# Reviewing a minibinder against a HEPN domain protein

A phenylalanine on a target helix is the most distinctive residue of this site, surrounded by charged and polar side chains and a neighbouring loop. The target is a MAE-28990/MAE-18760-like HEPN domain-containing protein, possibly just one domain of it, and the binder was a 76-residue, three-helix miniprotein.

Target sequence: MEEMTSKILFQERMQDINEYFSFIQLLINKKPSLVYKENTSDAPIQQPIDIDMTHILKANAFIILYNLIEATISNAIEDIHNVLMSNESLCADTVNENLTRVAFHSLQSPNGKIDFSQGNIAKVIFKEWLNAHKKLIQSNKNPLFSGNVDARKIREVAEKYGFSADTDSEITRNGCNLLPIKKARNDLAHGSESFRNKGRDTSIDTLTEMKDEVFHYLNCILENIQTYLDTQAYLRAAG

Starting binder: MEVSEKDFDVFTKLIKDPEKRKEAEKLVKEFVQILKKMRKLKKENGKLNEETKKQYQSYAREANRILRRMKELDEN

In silico complex, binder last:
């Protein structure tokens, strides 16, 4: 199995985030000034960076970390769907019980939405679920994620597809930092928390610990999904 | 091809509680009968008139009630 697209994108996003954190560390540790000229003939102006800017940048780390979380998991689910859609033989009685249940629960009114006259209901139900998901994604709607991703949501989705949500809890703390990141992002995005106050109240050390734990947690989940695809765990077990 | 009760075995076999499975199998029988009535109504009339359309919609609502109940039996 080739490496998942979601893993490649995850690595690129982690690199961007590490550069962002390195910049904030530079601001805190070295307290640099901006040097620029108003005109080419003028003497350089040296302007200190306001501490409030550092607070705002720290608060924005919550936004960036949340984006990493939701985007990484969304990309990984689409990697699963691409595999499921490429396999013409899959249907509700050949996939694992988790996906059978999802396909059945996605079943809608027979009034015009499912053509029961085609026979092979097991294939119709499964293909209808895949198609419904695809159409929502194409409409910029995610049927699973909308500002709601934390470790509990990821475990819920893992159960839905039948992949492991287990991680090395010594390192990841089972994703407990995803919840405060989600809450902070929602508070900042909806205006119930100011960027300045949130950044002031949060140390860069705390943010860095959150970043590192999120990186480890998401890597474990991505490896679990890679294993799920490599072992074809989406198929029904014998018996 | 015509729909049958066996088409839904893939789902009812997921229900492990014997009493809930038995209820689900009964609901599948009812669901299939309603689907057959809907197919017959559409086949005999070709293009549905207003009275036939109302009956078709009534069957569809009942099919939806049965479908919701089958999903509930599968547990949260």
């Amino acid at each position: 199995m080739e490496e998942m697209t979601s893993k490649i994108l995850f690595q690129e996003r982690m690199q961007d985030i590490n550069e962002y954190f390195s910049f904030i560390q530079l601001l805190i540790n070295k307290k640099p000034s901006l040097v620029y000229k108003e005109n080419t003939s003028d003497a350089p102006i040296q302007q200190p960076i306001d501490i409030d800017m550092t607070h705002i940048l720290k608060a924005n780390a919550f936004i960036i970390l949340y984006n990493l979380i939701e985007a990484t998991i969304s990309n990984a689910i689409e990697d699963i769907h691409n595999v499921l859609m490429s396999n013409e033989s899959l249907c509700a009685d050949t996939v694992n019980e988790n996906l059978t249940r999802v396909a059945f629960h996605s079943l809608q009114s027979p009034n015009g939405k499912i053509d029961f006259s085609q026979g092979n209901i097991a294939k119709v139900i499964f293909k209808e679920w895949l198609n419904a998901h695809k159409k929502l994604i194409q409409s910029n709607k995610n049927p699973l994620f909308s500002g709601n991703v934390d470790a509990r949501k990821i475990r819920e989705v893992a159960e839905k597809y039948g992949f492991s949500a287990d991680t090395d809890s010594e390192i990841t703390r089972n994703g407990c930092n995803l919840l405060p990141i989600k809450k902070a992002r929602n508070d900042l995005a909806h205006g119930s928390e100011s960027f300045r106050n949130k950044g002031r109240d949060t140390s860069i050390d705390t943010l860095t610990e959150m970043k590192d734990e999120v990186f480890h947690y998401l890597n474990c989940i991505l490896e679990n999904i890679q294993t799920y695809l490599d072992t074809q765990a989406y198929l029904r077990a014998a018996g | 091809m015509e729909v049958s009760e066996k088409d839904f075995d893939v789902f009812t076999k997921l229900i492990k509680d014997p009493e809930k499975r038995k209820e689900a199998e009964k609901l599948v029988k009812e669901f299939v009968q309603i689907l057959k009535k809907m197919r017959k109504l559409k086949k005999e009339n070709g293009k549905l008139n207003e009275e036939t359309k109302k009956q078709y919609q009534s069957y569809a609502r009942e099919a939806n009630r049965i479908l919701r109940r089958m999903k509930e039996l599968d547990e949260n």

Every structure, gain, loss and neutral result here was computed rather than measured.

At the start, that phenylalanine, target F104, met binder F11, M70 and K71. Binder helix 1 lay against target D93, E97, T100, R101 and I121, helix 2 touched P110 and F116, and helix 3 ran from N111 back to R101. Each variant was built on, and compared with, the best design so far, called the working design. All substitutions were in the binder.

## 1. D7K

Binder D7, in helix 1, packed against target I121. The predicted effect of D7K was to reduce binding. Lysine kept that contact and hydrogen-bonded to the backbone of target G119, but binder V3, L35 and A60 lost their contacts with I121, P110 and N111, respectively. The longer side chain may have disturbed the overall fit. D7 stayed.

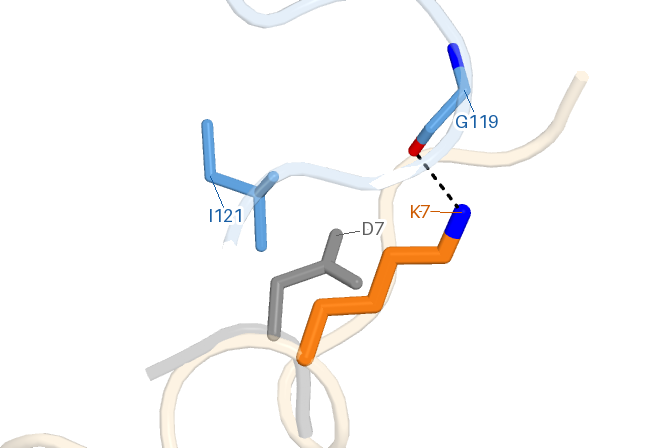
D7K beside target G119 and I121, with the old side chain in gray, the new one in orange and target residues in blue. Dashes in these pictures mark polar contacts in a single prediction; a bond that most other predictions lack is treated as absent in the text.

## 2. M1S + N64D

The binder's terminal M1 grazed target S117, Q118 and G119, while N64 in helix 3 packed against and hydrogen-bonded to S109. Together, the substitutions strengthened predicted binding. S1 remained a glancing contact, D64 kept the packing without the hydrogen bond, and binder K71 came off target F104. These contacts did not explain the gain, and neither substitution could be credited alone. Both entered the working design.

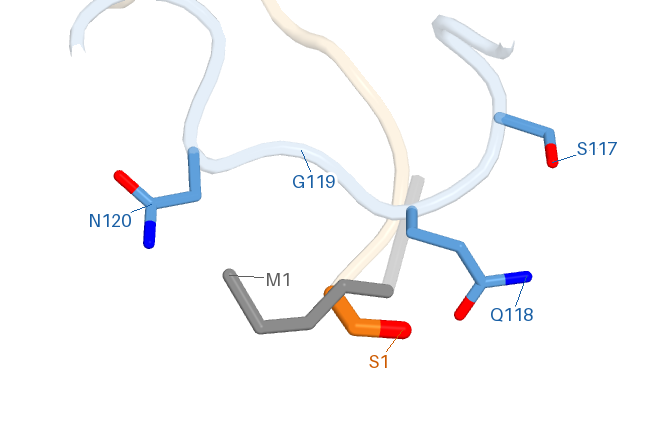
M1S near target S117, Q118, G119 and N120.

## 3. A24F

Binder A24, in helix 2, had no stable contact with the target. The short version for A24F was likely better binding. The new ring reached target F104, probably burying hydrophobic surface that alanine was too small to cover. Binder V3 also gained packing and a backbone hydrogen bond with target S117, and V10 met A92, although V3 and D7 left I121 and F11 left I125. F24 was carried forward.

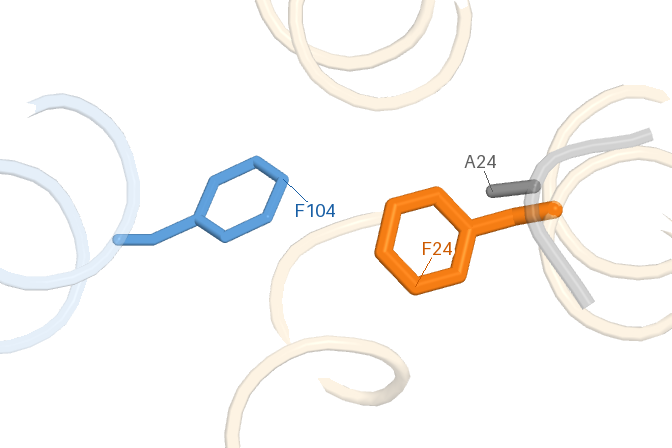
A24F next to target F104.

## 4. L27S

Binder L27, also in helix 2, made no lasting target contact. The L27S variant showed essentially unchanged binding in the prediction. Serine did not engage the target either, which probably explained the indifference. Binder L14 lost its contact with target F104, so that loss alone did not necessarily signal a weaker design. L27 was retained.

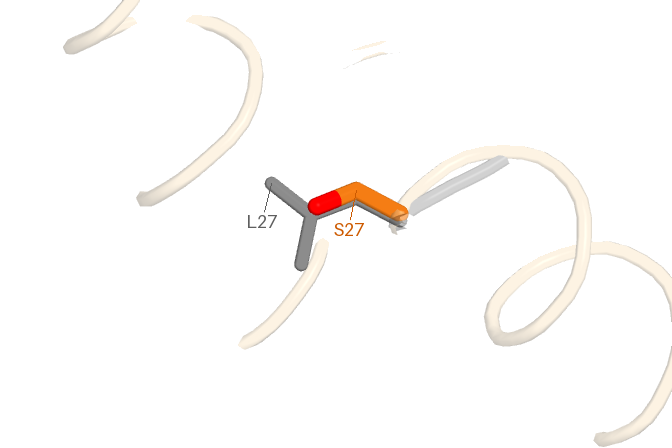
L27S, with no target residue close enough to be drawn.

## 5. S1M + M70Q

In the working design, binder S1 now formed a backbone hydrogen bond with target G119, and M70 in helix 3 packed against F104. The pair was a predicted setback. M1 only brushed the target loop, Q70 scarcely reached F104, and binder L14 also left that ring. A polar amide was plausibly a poorer partner for phenylalanine than methionine, but the two effects could not be separated. Neither was kept.

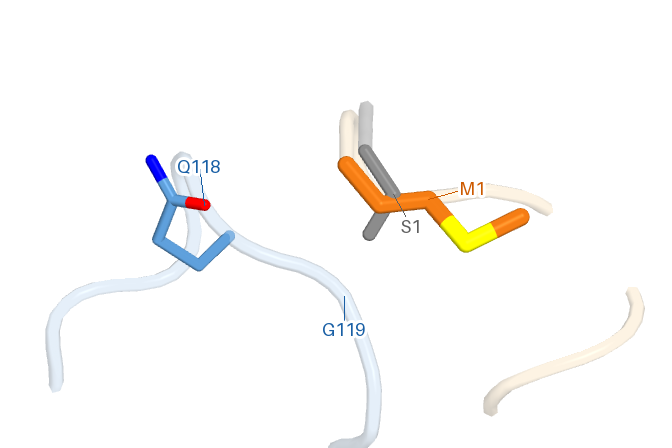
S1M near target Q118 and G119.

## 6. L14F

Binder L14, in helix 1, lay against target E97, T100, R101 and F104. L14F produced much looser predicted binding. Phenylalanine kept the first three contacts but missed F104. The binder also lost the S1 hydrogen bond to G119, V10's packing on A92 and K16's salt bridge with E97. This spot seemed to depend on leucine's shape, with a rigid ring fitting poorly despite being hydrophobic. L14 stayed.

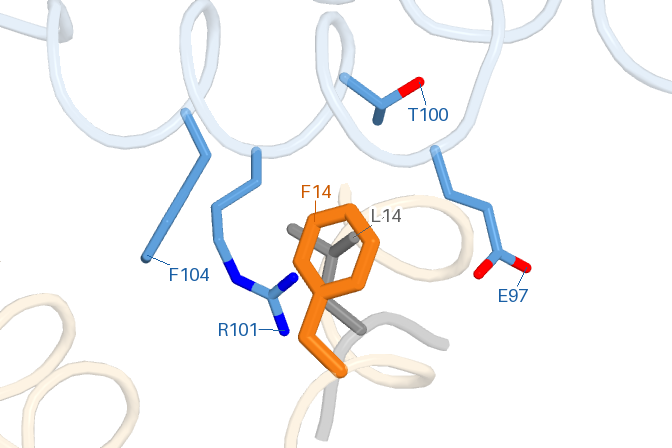
L14F among target E97, T100, R101 and F104.

## 7. D7F

Binder D7 by now rested against target G119. Modelled binding fell sharply with D7F. The ring touched target A92, D93, T100, F104, A122 and I125, but the binder shifted, and S1 and V3 lost their backbone hydrogen bonds to G119 and S117. As with lysine, a larger side chain apparently gained local contacts at the expense of the wider fit. It was discarded.

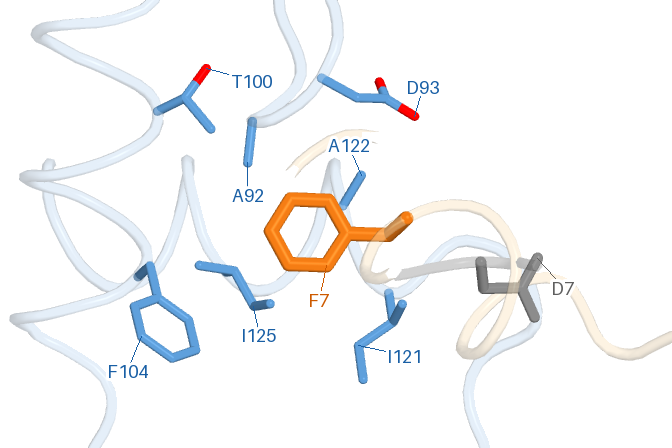
D7F with target A92, D93, T100, F104, I121, A122 and I125, the old binder laid onto the new pose.

## 8. D74K

Binder D74, in helix 3, formed a salt bridge with target R101 and a hydrogen bond with H105. What D74K did to predicted binding was weaken it greatly. Lysine touched F104, but lost both polar interactions and brought a positive charge close to R101. Exchanging attraction for repulsion was the likely cause. D74 remained.

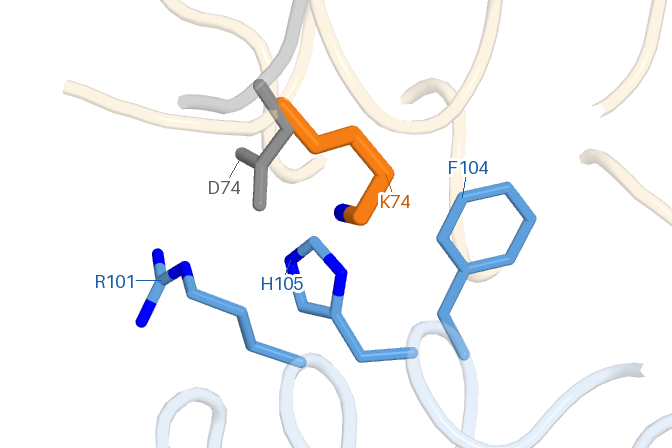
D74K beside target R101, F104 and H105.

## 9. K71V

Binder K71, in helix 3, packed against target F104, H105 and L107 and hydrogen-bonded to the backbones of the latter two. The verdict on K71V was likely much worse binding. Valine touched F104, H105 and Q108 without those hydrogen bonds, the pose shifted, and binder S1 and V3 lost their bonds to the target loop. Lysine's long reach and amino group probably anchored it to backbone carbonyls at the end of the target helix. K71 was kept.

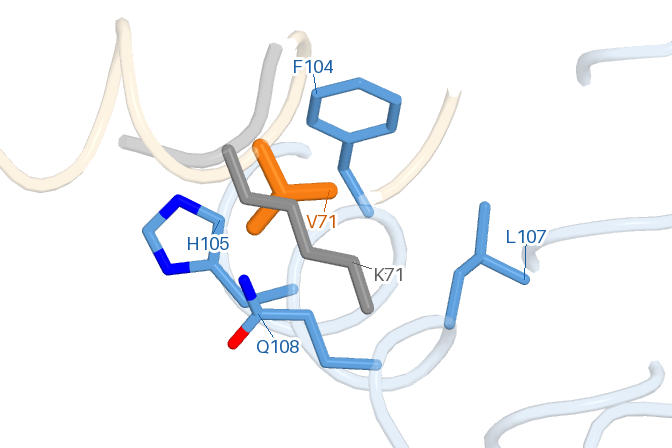
K71V with target F104, H105, L107 and Q108.

## 10. E2Y + L35K

Binder E2, near the terminus, skimmed target S117 and G119, while L35 in helix 2 packed against P110 and F116. This variant showed reduced binding in the model. Y2 packed against S117, and K35 kept F116 and formed a salt bridge with target D115. However, both K35 and binder M38 were off P110, and V10 and L14 lost contacts too. The exposed salt bridge may not have repaid the lost hydrophobic packing, though neither substitution was tested alone. Both were dropped.

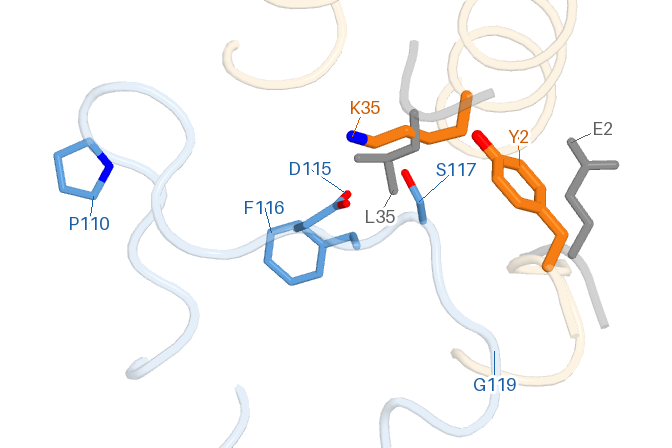
L35K and E2Y with target P110, D115, F116, S117 and G119.

## 11. D64E + K71T

In helix 3, binder D64 only grazed target S109 and P110, whereas K71 held the backbones of H105 and L107. The combination was a large predicted setback. E64 made no stable contact, and T71 touched F104 and H105 without the backbone hydrogen bonds. Binder L35 and M38 also left P110. The valine result suggested that shortening position 71 was costly, although E64 may have contributed. Neither was adopted.

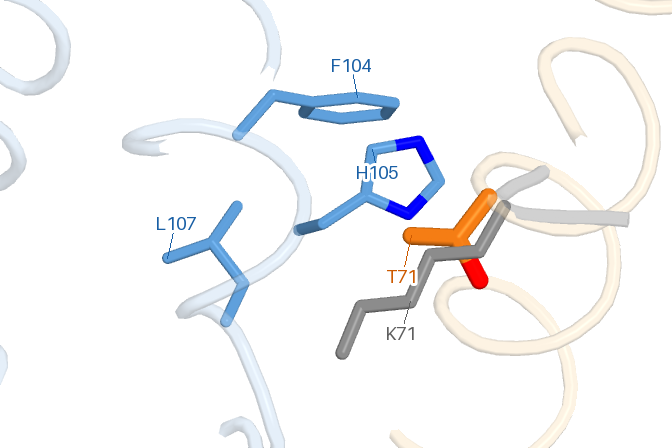
K71T beside target F104, H105 and L107.

## 12. E2L + L14I

Binder E2 lay at the fringe of target S117 and G119, and L14 spanned E97, T100, R101 and F104. The pair produced looser computed binding. L2 stayed peripheral, I14 kept only T100 and R101, and binder V3 and R39 lost interactions with S117. Isoleucine's branching near the backbone may have spoiled the fit, though L2's share was unknown. The working design was unchanged.

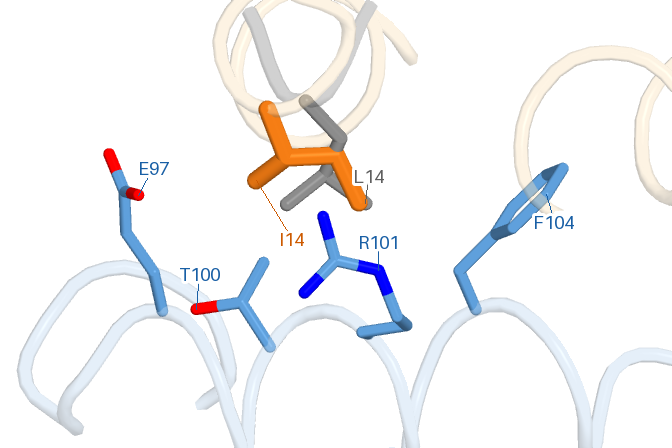
L14I among target E97, T100, R101 and F104.

## 13. L14Q + F24W

Binder L14 and F24 both touched target F104, with L14 also covering E97, T100 and R101. The expected effect of replacing both was to reduce binding. W24 still met F104. Q14 hydrogen-bonded to target R236 and the E97 backbone, but left R101 and F104, and binder K16 lost its salt bridge with E97. The new hydrogen bonds perhaps failed to replace leucine's packing, though tryptophan's bulk could also have mattered. Neither was retained.

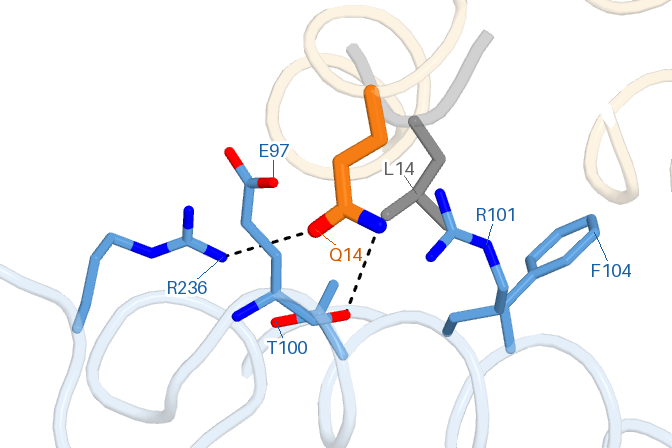
L14Q with target E97, T100, R101, F104 and R236.

## 14. F11Y

Binder F11, in helix 1, nestled among target A92, T100, F104 and I121. F11Y weakened predicted binding. Tyrosine touched A103 in place of I121, while binder V3 lost its hold on S117 and L14 left F104. The added hydroxyl was probably hard to accommodate in this largely nonpolar recess. F11 stayed.

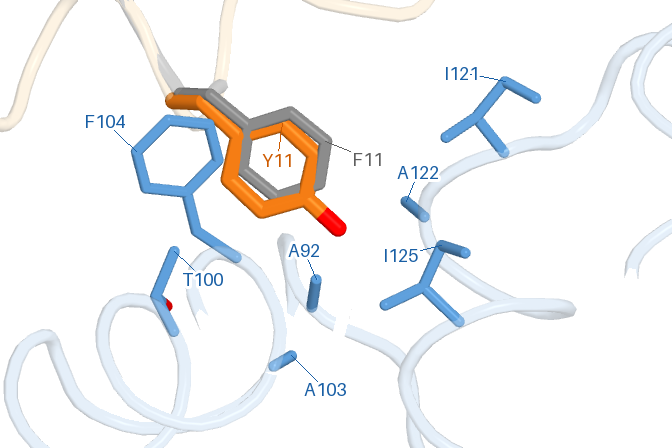
F11Y among target A92, T100, A103, F104, I121, A122 and I125.

## 15. F11D + F24Y

The rings of binder F11 and F24 both packed against target F104, with F11 also meeting A92, T100 and I121. The short version for this pair was likely far worse binding. No reliable pose emerged, so new contacts could not be assigned. A charge in F11's recess was a plausible cause, consistent with the tyrosine result there, but Y24 was not tested separately. Both were rejected.

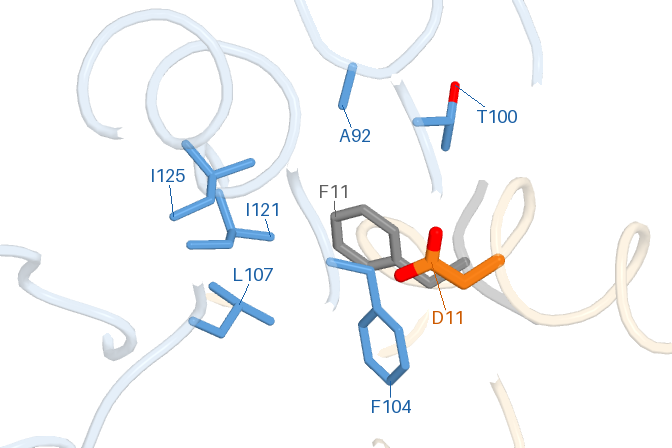
F11D with target A92, T100, F104, L107, I121 and I125, the variant laid onto the earlier design's pose.

## The best design

The best design came from variant 3 and carried M1S + A24F + N64D. Its predicted binding was far better than that of the start, and its interface was modelled with confidence.

Final binder: SEVSEKDFDVFTKLIKDPEKRKEFEKLVKEFVQILKKMRKLKKENGKLNEETKKQYQSYAREADRILRRMKELDEN

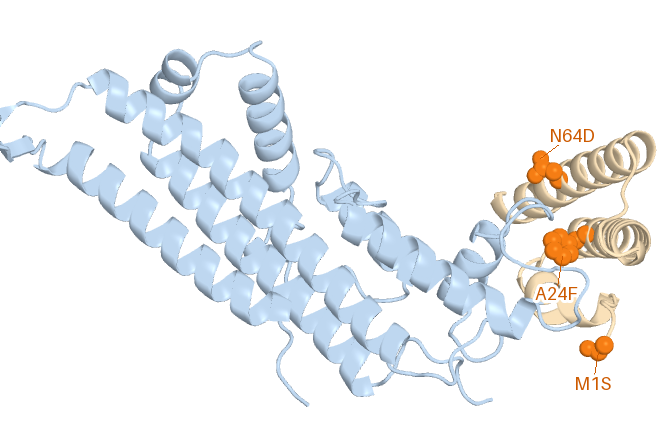
The final complex, with the target in pale blue, the binder in pale orange and side chains that differ from the start as orange spheres.

## What this target wants

The predictions favored hydrophobic cover around target F104, with phenylalanine at binder positions 11 and 24 and leucine at 14. On helix 3, they favored lysine at 71 to reach the target backbone at H105 and L107, and an acidic residue at 74 facing R101 and H105. Evidence for M70 against target F104, L35 against P110 and F116, and S1 and D64 came only from paired substitutions. Position 27 tolerated serine.

The predictions disfavored larger side chains at binder position 7, polar groups at 11, an aromatic ring at 14, short side chains at 71 and positive charge at 74. Several variants gained a hydrogen bond, salt bridge or extra packing and still fared worse, so the models favored additions that left these main anchors in place.